The target is the PTS EIIA type-4 domain-containing protein from Bacillota.

Target sequence: MIGLIVTGHANFGSGMTSSVNLIAGEQEAYRYVDFLPTYGTEELTEEIAKAMDELKDCEGIIIFTDLMGGSPFNVAASLGHGKENVRIVAGTNLPMLVEIVMSRKFMDDLDGLVESVLETGKEQVTKYEFKQVVQEESEDGI

Starting minibinder sequence: SELELIFKPKKPVSSNRTLKEVPNDSPSAIQANIFARFMLRNYPAISKIRLEKESDTVFRAHLLLVYEEGGERKKEKRRIIFRVKDGELTVEIQ

Predicted complex (target, then binder):
């Protein structure tokens, strides 16, 4: 099982987790860490390190962070540096998390999981298109 | 997983892939659509997936595979059942 940590500014971790739980139910091998306004970097580091230790029996760990270059990202990168079974992701959105909680049960390829979730995150950032008509195509027999 | 055993060894011959989703009107439908998109992205021998809602918790995925085997191009139709129980998505390959 690949373990998951979701961390970000204020209630990013807990807030994203509440949405994941609504859509995909309660998750095993899943932790979150909120970077609360009262935290310094030392406290954040301790909490992320604690979450990683609680997941040490997982085959790997993916750490999802809100903003590239923010303290959650930088701390996660520092703690994961040199660890072959740890990956750090920034720019996390809800579609990425809903995918990973499902896909990690079917694929063990840590890099493959990360690359897929990154593509999902980018694809789901879009705008409403004002369209009149959409034609369907069904000639291939499915 | 069984998905990896069946789909990953097949050598793809096409990059144009399509997905016909179901309406995102429930948590189960959201999961089915996201998982179908995950499959289409990660198993490139799959050329098309069409989802069909069987019930509030059961979805049928109709797959068209286009791949190379023994130097020959092949087309194959497959069906997968997505079942969602207590938020957990499981698959049954037919």
């Amino acid at each position: 099982m690949i373990g998951l940590i979701v961390t970000g500014h204020a209630n990013f971790g807990s807030g994203m987790t509440s949405s994941v739980n609504l859509i995909a139910g309660e998750q095993e091998a899943y932790r979150y860490v909120d970077f609360l306004p009262t935290y310094g970097t030392e406290e954040l580091t301790e909490e992320i390190a604690k979450a990683m230790d609680e997941l040490k029996d997982c085959e790997g760990i993916i750490i999802f962070t809100d903003l590239m270059g923010g303290s959650p990202f930088n701390v996660a990168a520092s703690l994961g540096h040199g660890k072959e079974n740890v990956r750090i992701v920034a720019g996390t959105n809800l579609p990425m998390l809903v995918e990973i909680v499902m896909s990690r049960k079917f694929m063990d390829d840590l890099d493959g999981l990360v690359e897929s979730v990154l593509e999902t995150g980018k694809e789901q950032v879009t705008k409403y298109e004002f369209k009149q008509v959409v034609q369907e195509e069904s000639e291939d027999g499915i | 997983s069984e998905l990896e055993l069946i789909f990953k060894p097949k050598k793809p011959v096409s990059s144009n892939r399509t997905l016909k989703e179901v309406p995102n009107d429930s948590p189960s439908a959201i999961q089915a659509n996201i998982f179908a998109r995950f499959m289409l992205r990660n198993y490139p021998a799959i050329s098309k997936i069409r989802l069909e809602k069987e019930s509030d918790t059961v979805f049928r995925a109709h797959l068209l595979l286009v791949y190379e085997e023994g130097g020959e191009r092949k087309k194959e139709k497959r069906r997968i059942i997505f079942r969602v129980k207590d938020g957990e998505l499981t698959v049954e390959i037919q």

All structures and binding effects described here are computed, and none has been measured.

## Round 1

Q: Binder Glu4, in the first helix, grazes target Phe106 and Met107, while Phe35, in the second, rests against target Met102 and Phe106. What do E4D and F35H do?

A: The pair is predicted to be very harmful. The variant has no reliable bound arrangement, so its contacts cannot be read. Histidine is probably too polar for this greasy patch, though Asp4 may contribute.

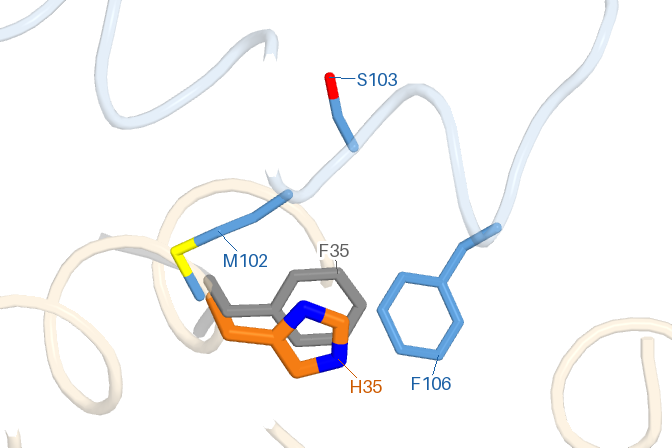
F35H beside target Met102, Ser103 and Phe106, with the old side chain gray, the new one orange and target residues blue. The close-ups each come from a single predicted structure, whose polar contacts are dashed; the text goes by what most predictions agree on, which may be fewer bonds.

## Round 2

Q: Binder Ile30, in the second helix, touches target Ile23. On a strand, binder Lys48 forms a salt bridge with Asp140 and touches Ile142 in the target's tail. How do I30V and K48R fare?

A: These swaps are predicted to be harmless, but bring no gain and are not kept. Val30 only skims Ile23, and Arg48 retains Ile142 without the salt bridge. Neither weakened contact seems essential.

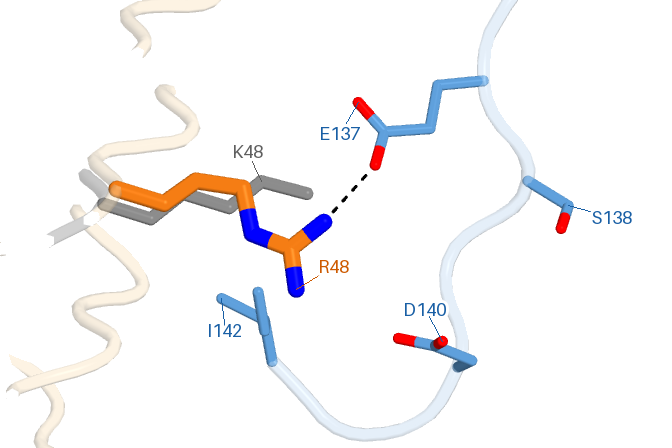
K48R near target Asp140 and Ile142.

## Round 3

Q: Binder Arg41, in the second helix, makes salt bridges to target Glu99 and Glu123, hydrogen bonds to Ser116 and Thr120, and contact with Glu119. Binder Glu88, on the last strand, pairs with target Lys105. What follows from R41L and E88Y?

A: Great harm is predicted. Leu41 touches only Glu119, and Tyr88 scarcely reaches Lys105. The likely cost is the loss of the salt bridges and hydrogen bonds together, which leaves an acidic patch facing a hydrocarbon.

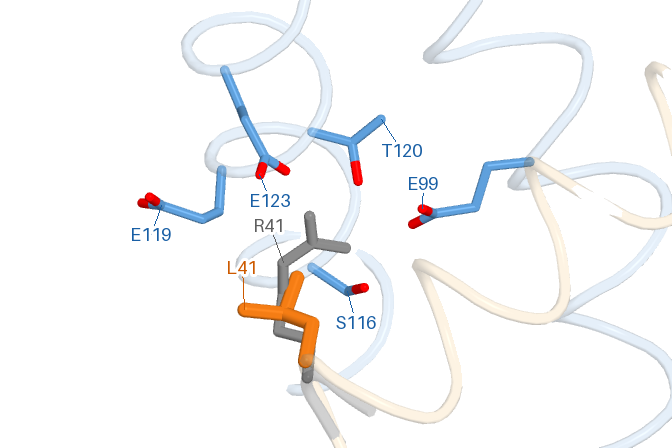
R41L among target Glu99, Ser116, Glu119, Thr120 and Glu123.

## Round 4

Q: Binder Leu3 lies against target Phe106, and binder Ile30 against target Ile23. What is the effect of L3Y with I30T?

A: The combination is predicted to be harmful. Thr30 still meets Ile23, but Tyr3 has no lasting contact, and binder Ser1 loses its packing and backbone hydrogen bond with Phe106. The bulkier tyrosine may dislodge the binder's N-terminus, although threonine's polarity could also matter.

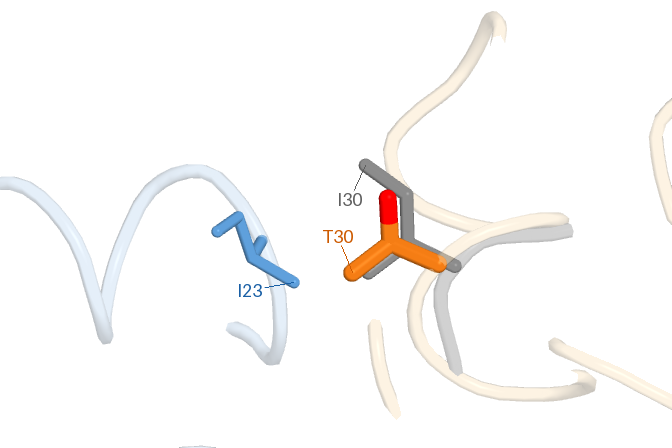
I30T next to target Ile23.

## Round 5

Q: Binder Lys8 makes no consistent target contact, whereas Lys48 holds target Asp140 and Ile142. What happens with K8Y and K48G?

A: The prediction is that they are harmful. Neither new residue engages the target, binder Arg50 lets go of Ile142, and binder Leu64 loses Asp140. Since arginine was tolerated at 48, glycine may cost a long side chain that supports the target's tail, or may loosen the strand.

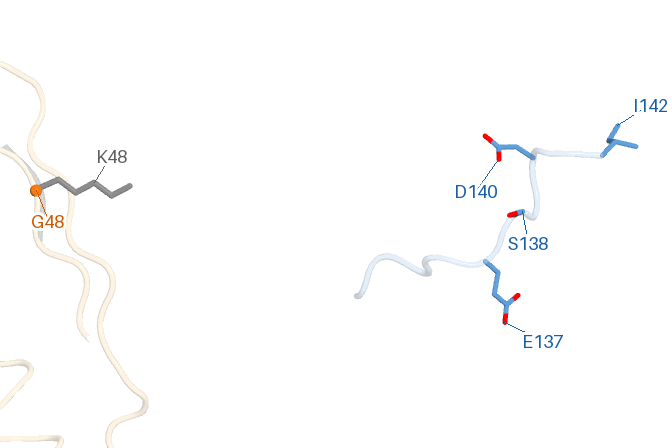
K48G near target Asp140 and Ile142.

## Round 6

Q: In the second helix, binder Pro27 touches target Ile23, and Arg41 bridges target Glu99 and Glu123. How does the design respond to P27I and R41Q?

A: The swaps are predicted to be strongly harmful. Ile27 adds contact with Leu22, and Gln41 still hydrogen-bonds to Ser116 and Thr120, but both salt bridges vanish. Binder Gln31 also loses its hydrogen bond to the Ile23 backbone. Neutral hydrogen bonding at 41 appears insufficient.

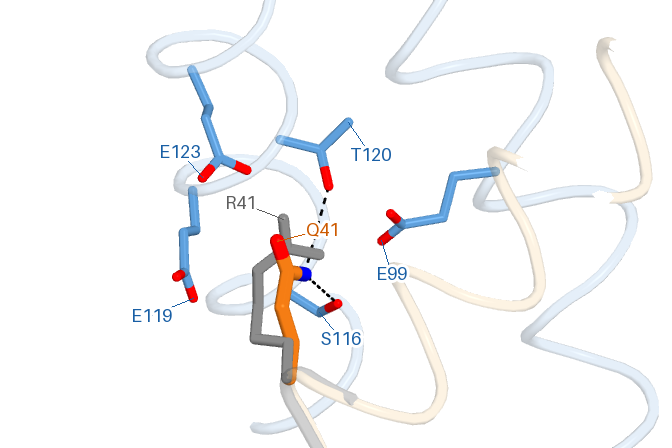
R41Q among target Glu99, Ser116, Thr120 and Glu123.

## Round 7

Q: Midway along the second helix, binder Ile34 contacts target Val98, Glu99 and Met102, while Phe38 covers target Glu99, Ser103, Met107 and Ser116. What comes of I34L and F38N?

A: Together they are predicted to be harmful. Leu34 shifts to Pro95, Val98 and Gln124. Asn38 keeps Glu99 and hydrogen-bonds to Ser116, but gives up Ser103 and Met107. A small amide probably cannot replace the ring's broad cover.

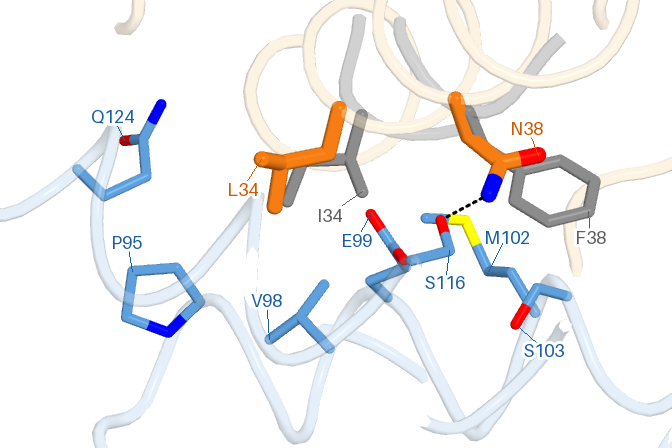
I34L and F38N with target Pro95, Val98, Glu99, Ser103, Ser116 and Gln124.

## Round 8

Q: Binder Pro27 touches target Ile23, and Ile34 meets target Val98, Glu99 and Met102. What does P27F do alongside I34L?

A: This pair is predicted to be helpful, and both swaps enter the running best. Phe27 spans Leu22 and Ile23, Leu34 again reaches Pro95, Val98 and Gln124, and binder Arg41 gains a hydrogen bond to the Ser116 backbone. Wider hydrophobic coverage is a plausible reason, though neither swap is tested alone. The result also points to F38N as the trouble in round 7.

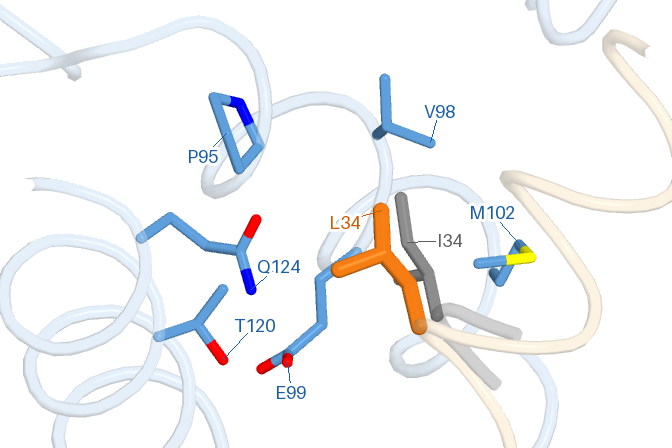
I34L beside target Pro95, Val98, Met102 and Gln124.

## Round 9

Q: Binder Leu34 now sits against target Pro95, Val98 and Gln124, and one helical turn along, Arg37 pairs with target Glu123. What about L34R and R37F?

A: The change is predicted to be harmful. Arg34 takes over the Glu123 salt bridge but abandons Pro95 and Val98, while Phe37 leans on Glu123. The bridge from binder Glu88 to Lys105 also goes. The relocated charge probably does not repay the lost nonpolar contact.

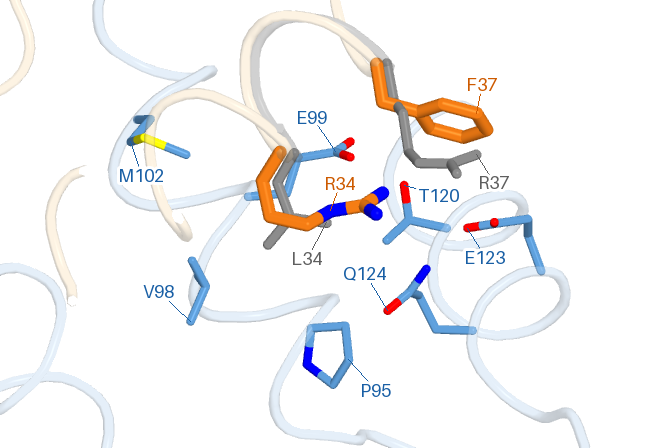
L34R and R37F with target Pro95, Val98, Glu123 and Gln124.

## Round 10

Q: Binder Asn42, in the second helix, touches target Met107 and hydrogen-bonds to Ser116. Binder Leu89, on the last strand, contacts target Met102 and Phe106. How do N42Y and L89Y turn out?

A: They are predicted to be severely harmful. Tyr42 keeps Met107 and trades Ser116 for Asp109. Tyr89 retains both partners, but its binder neighbor Glu88 loses Lys105. Either large ring may crowd the interface.

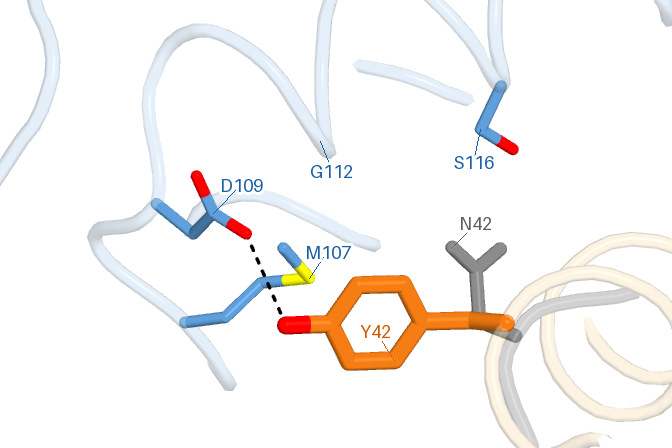
N42Y near target Met107, Asp109 and Ser116.

## Round 11

Q: Binder Leu34 covers target Pro95 and Val98, and Phe38 covers target Glu99, Ser103 and Met107. What results from L34D and F38L?

A: The pair is predicted to be highly harmful, and no dependable complex emerges. Aspartate would likely bring a negative charge onto a nonpolar patch near Glu99, while leucine would fill less space than the ring.

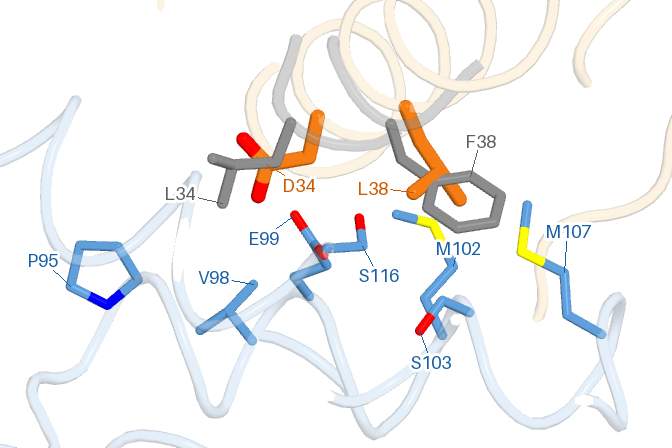
F38L and L34D with target Pro95, Val98, Glu99, Ser103 and Met107.

## Round 12

Q: Binder Arg37 forms a salt bridge with target Glu123, and Asn42 contacts target Met107 and Ser116. What is the outcome of R37H and N42S?

A: The swaps are predicted to be helpful, and both join the running best. Yet His37 only brushes Glu123, and Ser42 only brushes Met107, so the contacts do not explain the gain. The old salt bridge and hydrogen bond appear dispensable.

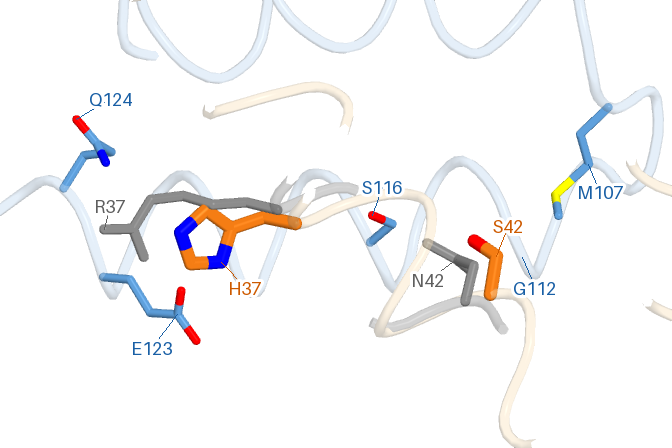
N42S and R37H near target Met107, Ser116 and Glu123.

## Round 13

Q: Binder Gln31, in the second helix, lies against target Ile23 and Met102, and Leu64, on a strand, touches target Ile142. Where do Q31L and L64N lead?

A: A harmful effect is predicted. Leu31 keeps both partners and adds Ala24, while Asn64 detaches from the target. The cost could lie in the lost tail contact or in removing glutamine's amide, which can hydrogen-bond to nearby backbone.

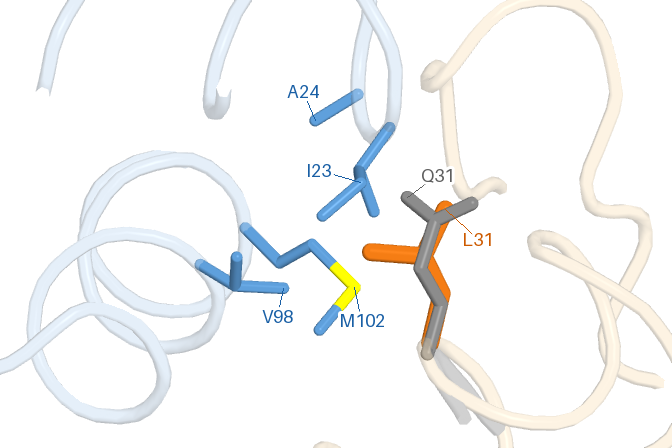
Q31L among target Ile23, Ala24 and Met102.

## Round 14

Q: Binder Phe38 rests on target Glu99, Ser103 and Met107, and Leu89 on target Met102 and Phe106. How are F38Y and L89I received?

A: These are predicted to be harmful. Both new residues keep the same partners, so the contacts offer no explanation. The added hydroxyl or isoleucine's different branching may fit less well.

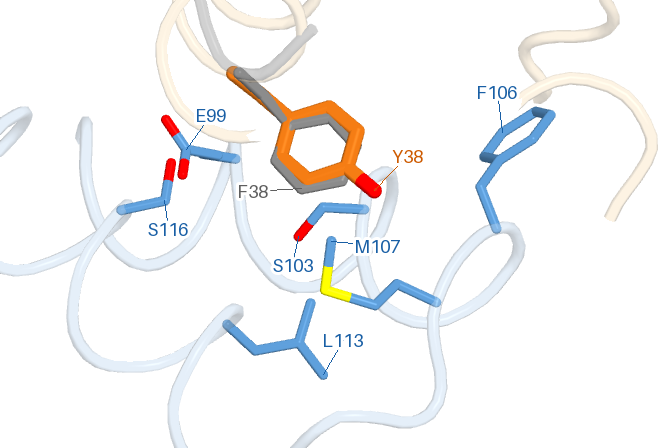
F38Y among target Glu99, Ser103 and Met107.

## Round 15

Q: On the binder's strands, Leu64 and Lys77 both touch target Ile142. What do L64E and K77N change?

A: The pair is predicted to be harmless, and the running best stays as it is. Neither new residue holds on to the target, so these tail contacts seem optional. That makes Q31L the likelier source of harm in round 13.

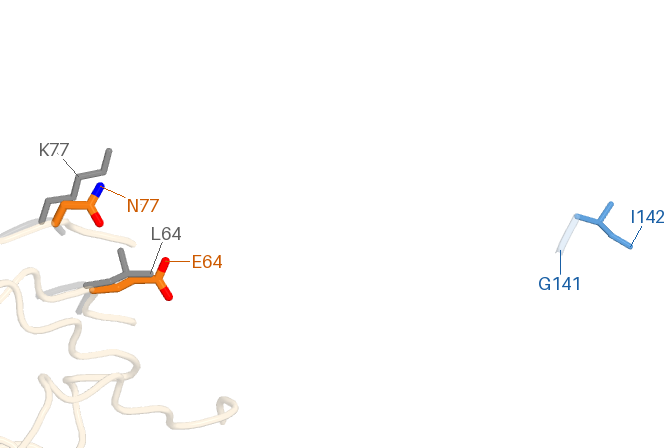
K77N and L64E near target Gly141 and Ile142.

## Round 16

Q: Binder Phe35 contacts target Met102 and Phe106, while Arg41 links target Glu99, Glu123, Ser116 and Thr120. What happens with F35L and R41K?

A: The swaps are predicted to be very harmful. Leu35 keeps its partners, and Lys41 keeps the hydrogen bonds and the Glu99 bridge but loses Glu123. Arginine's broad charged tip may be needed to span both glutamates, though losing the ring at 35 could matter as much.

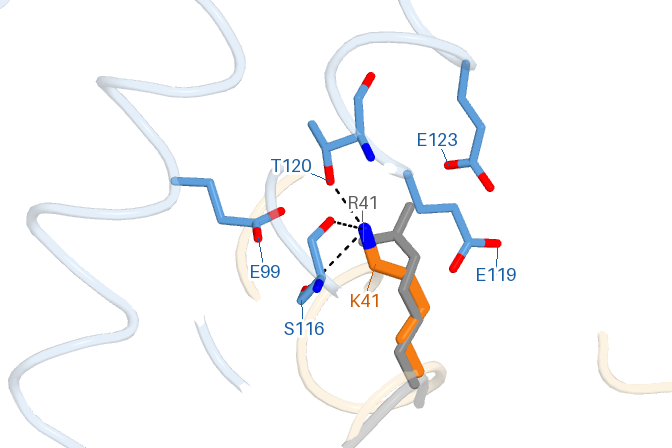
R41K among target Glu99, Ser116, Thr120 and Glu123.

## Round 17

Q: Binder Tyr43, in a loop, lightly touches target Phe106, and Glu88 pairs with target Lys105. How do Y43R and E88D fare?

A: They are predicted to be seriously harmful, leaving the binder without a trustworthy placement. Aspartate may be too short to reach Lys105, or arginine may disturb the loop beside Phe106. Without reliable contacts, both ideas remain tentative.

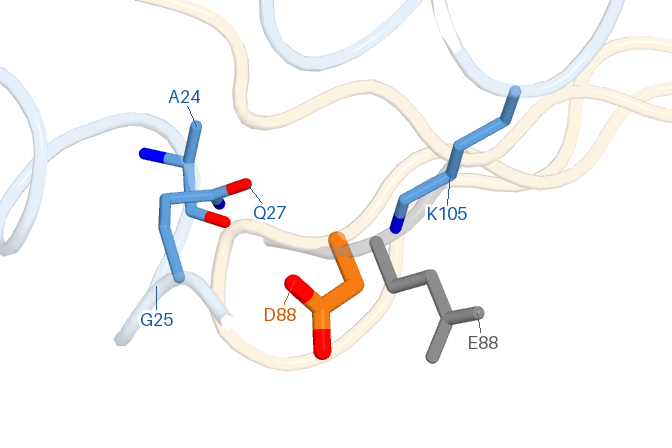
E88D near target Ala24, Gly25, Gln27 and Lys105, with the variant superimposed on the earlier design's pose.

## Round 18

Q: Binder Glu4 now lies against target Met107, and Phe35 against target Met102 and Phe106. What is the effect of E4V and F35Y?

A: The prediction is that they are strongly harmful. Val4 leaves Met107 and just grazes Phe106, and binder Leu3 loses Phe106. Tyr35 keeps both partners, but its hydroxyl may suit this nonpolar site poorly. Either swap could be responsible.

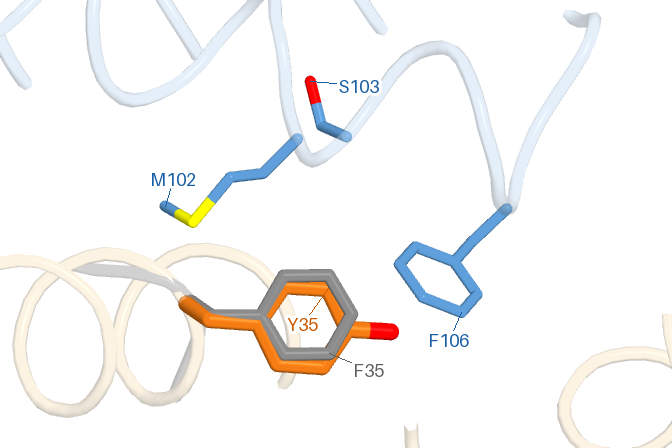
F35Y beside target Met102, Ser103 and Phe106.

## Round 19

Q: Binder Gln31 touches target Ile23 and Met102, and Leu89 touches target Met102 and Phe106. What follows from Q31D and L89I?

A: This pair is predicted to be very harmful. Asp31 loses Ile23, while Ile89 keeps its partners. L89I came with less harm in round 14, which suggests that a short, charged residue at 31 adds a cost in these hydrophobic surroundings.

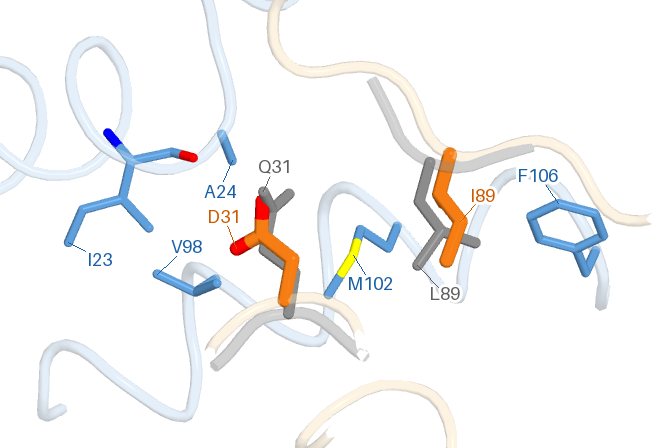
Q31D and L89I with target Ile23, Met102 and Phe106.

## What the predictions favor

The best design overall comes from round 12. It carries P27F, I34L, R37H and N42S, and is predicted to improve on the start, with a confidently modelled interface.

Final sequence: SELELIFKPKKPVSSNRTLKEVPNDSFSAIQANLFAHFMLRSYPAISKIRLEKESDTVFRAHLLLVYEEGGERKKEKRRIIFRVKDGELTVEIQ

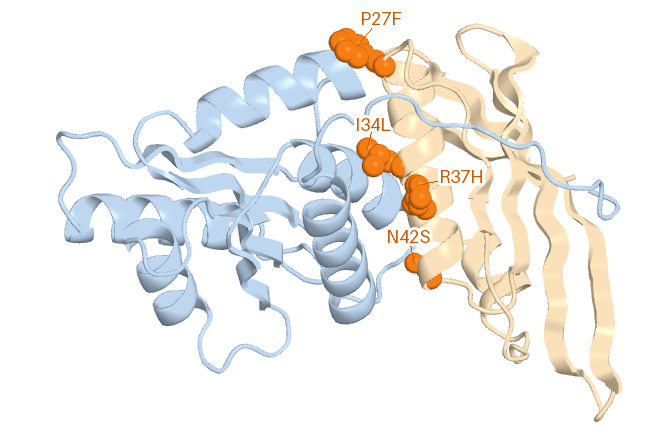
The final complex, with the target pale blue, the binder pale orange and side chains that differ from the start as orange spheres.

Because the swaps came in pairs, preferences at single positions are inferences. The predictions favor a second helix that lays nonpolar side chains along the target: Phe27 on target Leu22 and Ile23, Leu34 on Pro95 and Val98, Phe35 on Met102 and Phe106, and Phe38 across Glu99, Ser103 and Met107. Binder Ser1, Leu3, Leu89 and Val91 complete the cover of target Phe106, and the neutral Gln31 fits against target Ile23 and Met102.

Among polar contacts, they favor binder Arg41, which ties together target Glu99, Glu123, Ser116 and Thr120. Every variant with leucine, glutamine or lysine there is predicted to be much worse. Binder Glu88 also appears worth keeping opposite target Lys105.

There is more freedom elsewhere. Histidine at binder position 37 and serine at 42 suffice, and the contacts from 64 and 77 to the target's tail seem expendable, although a long basic residue at 48 looks preferable to glycine. The predictions argue against charges at 31 or 34, against replacing Phe35, Phe38 or Leu89 even with close relatives, and against tyrosine at 3 or 42.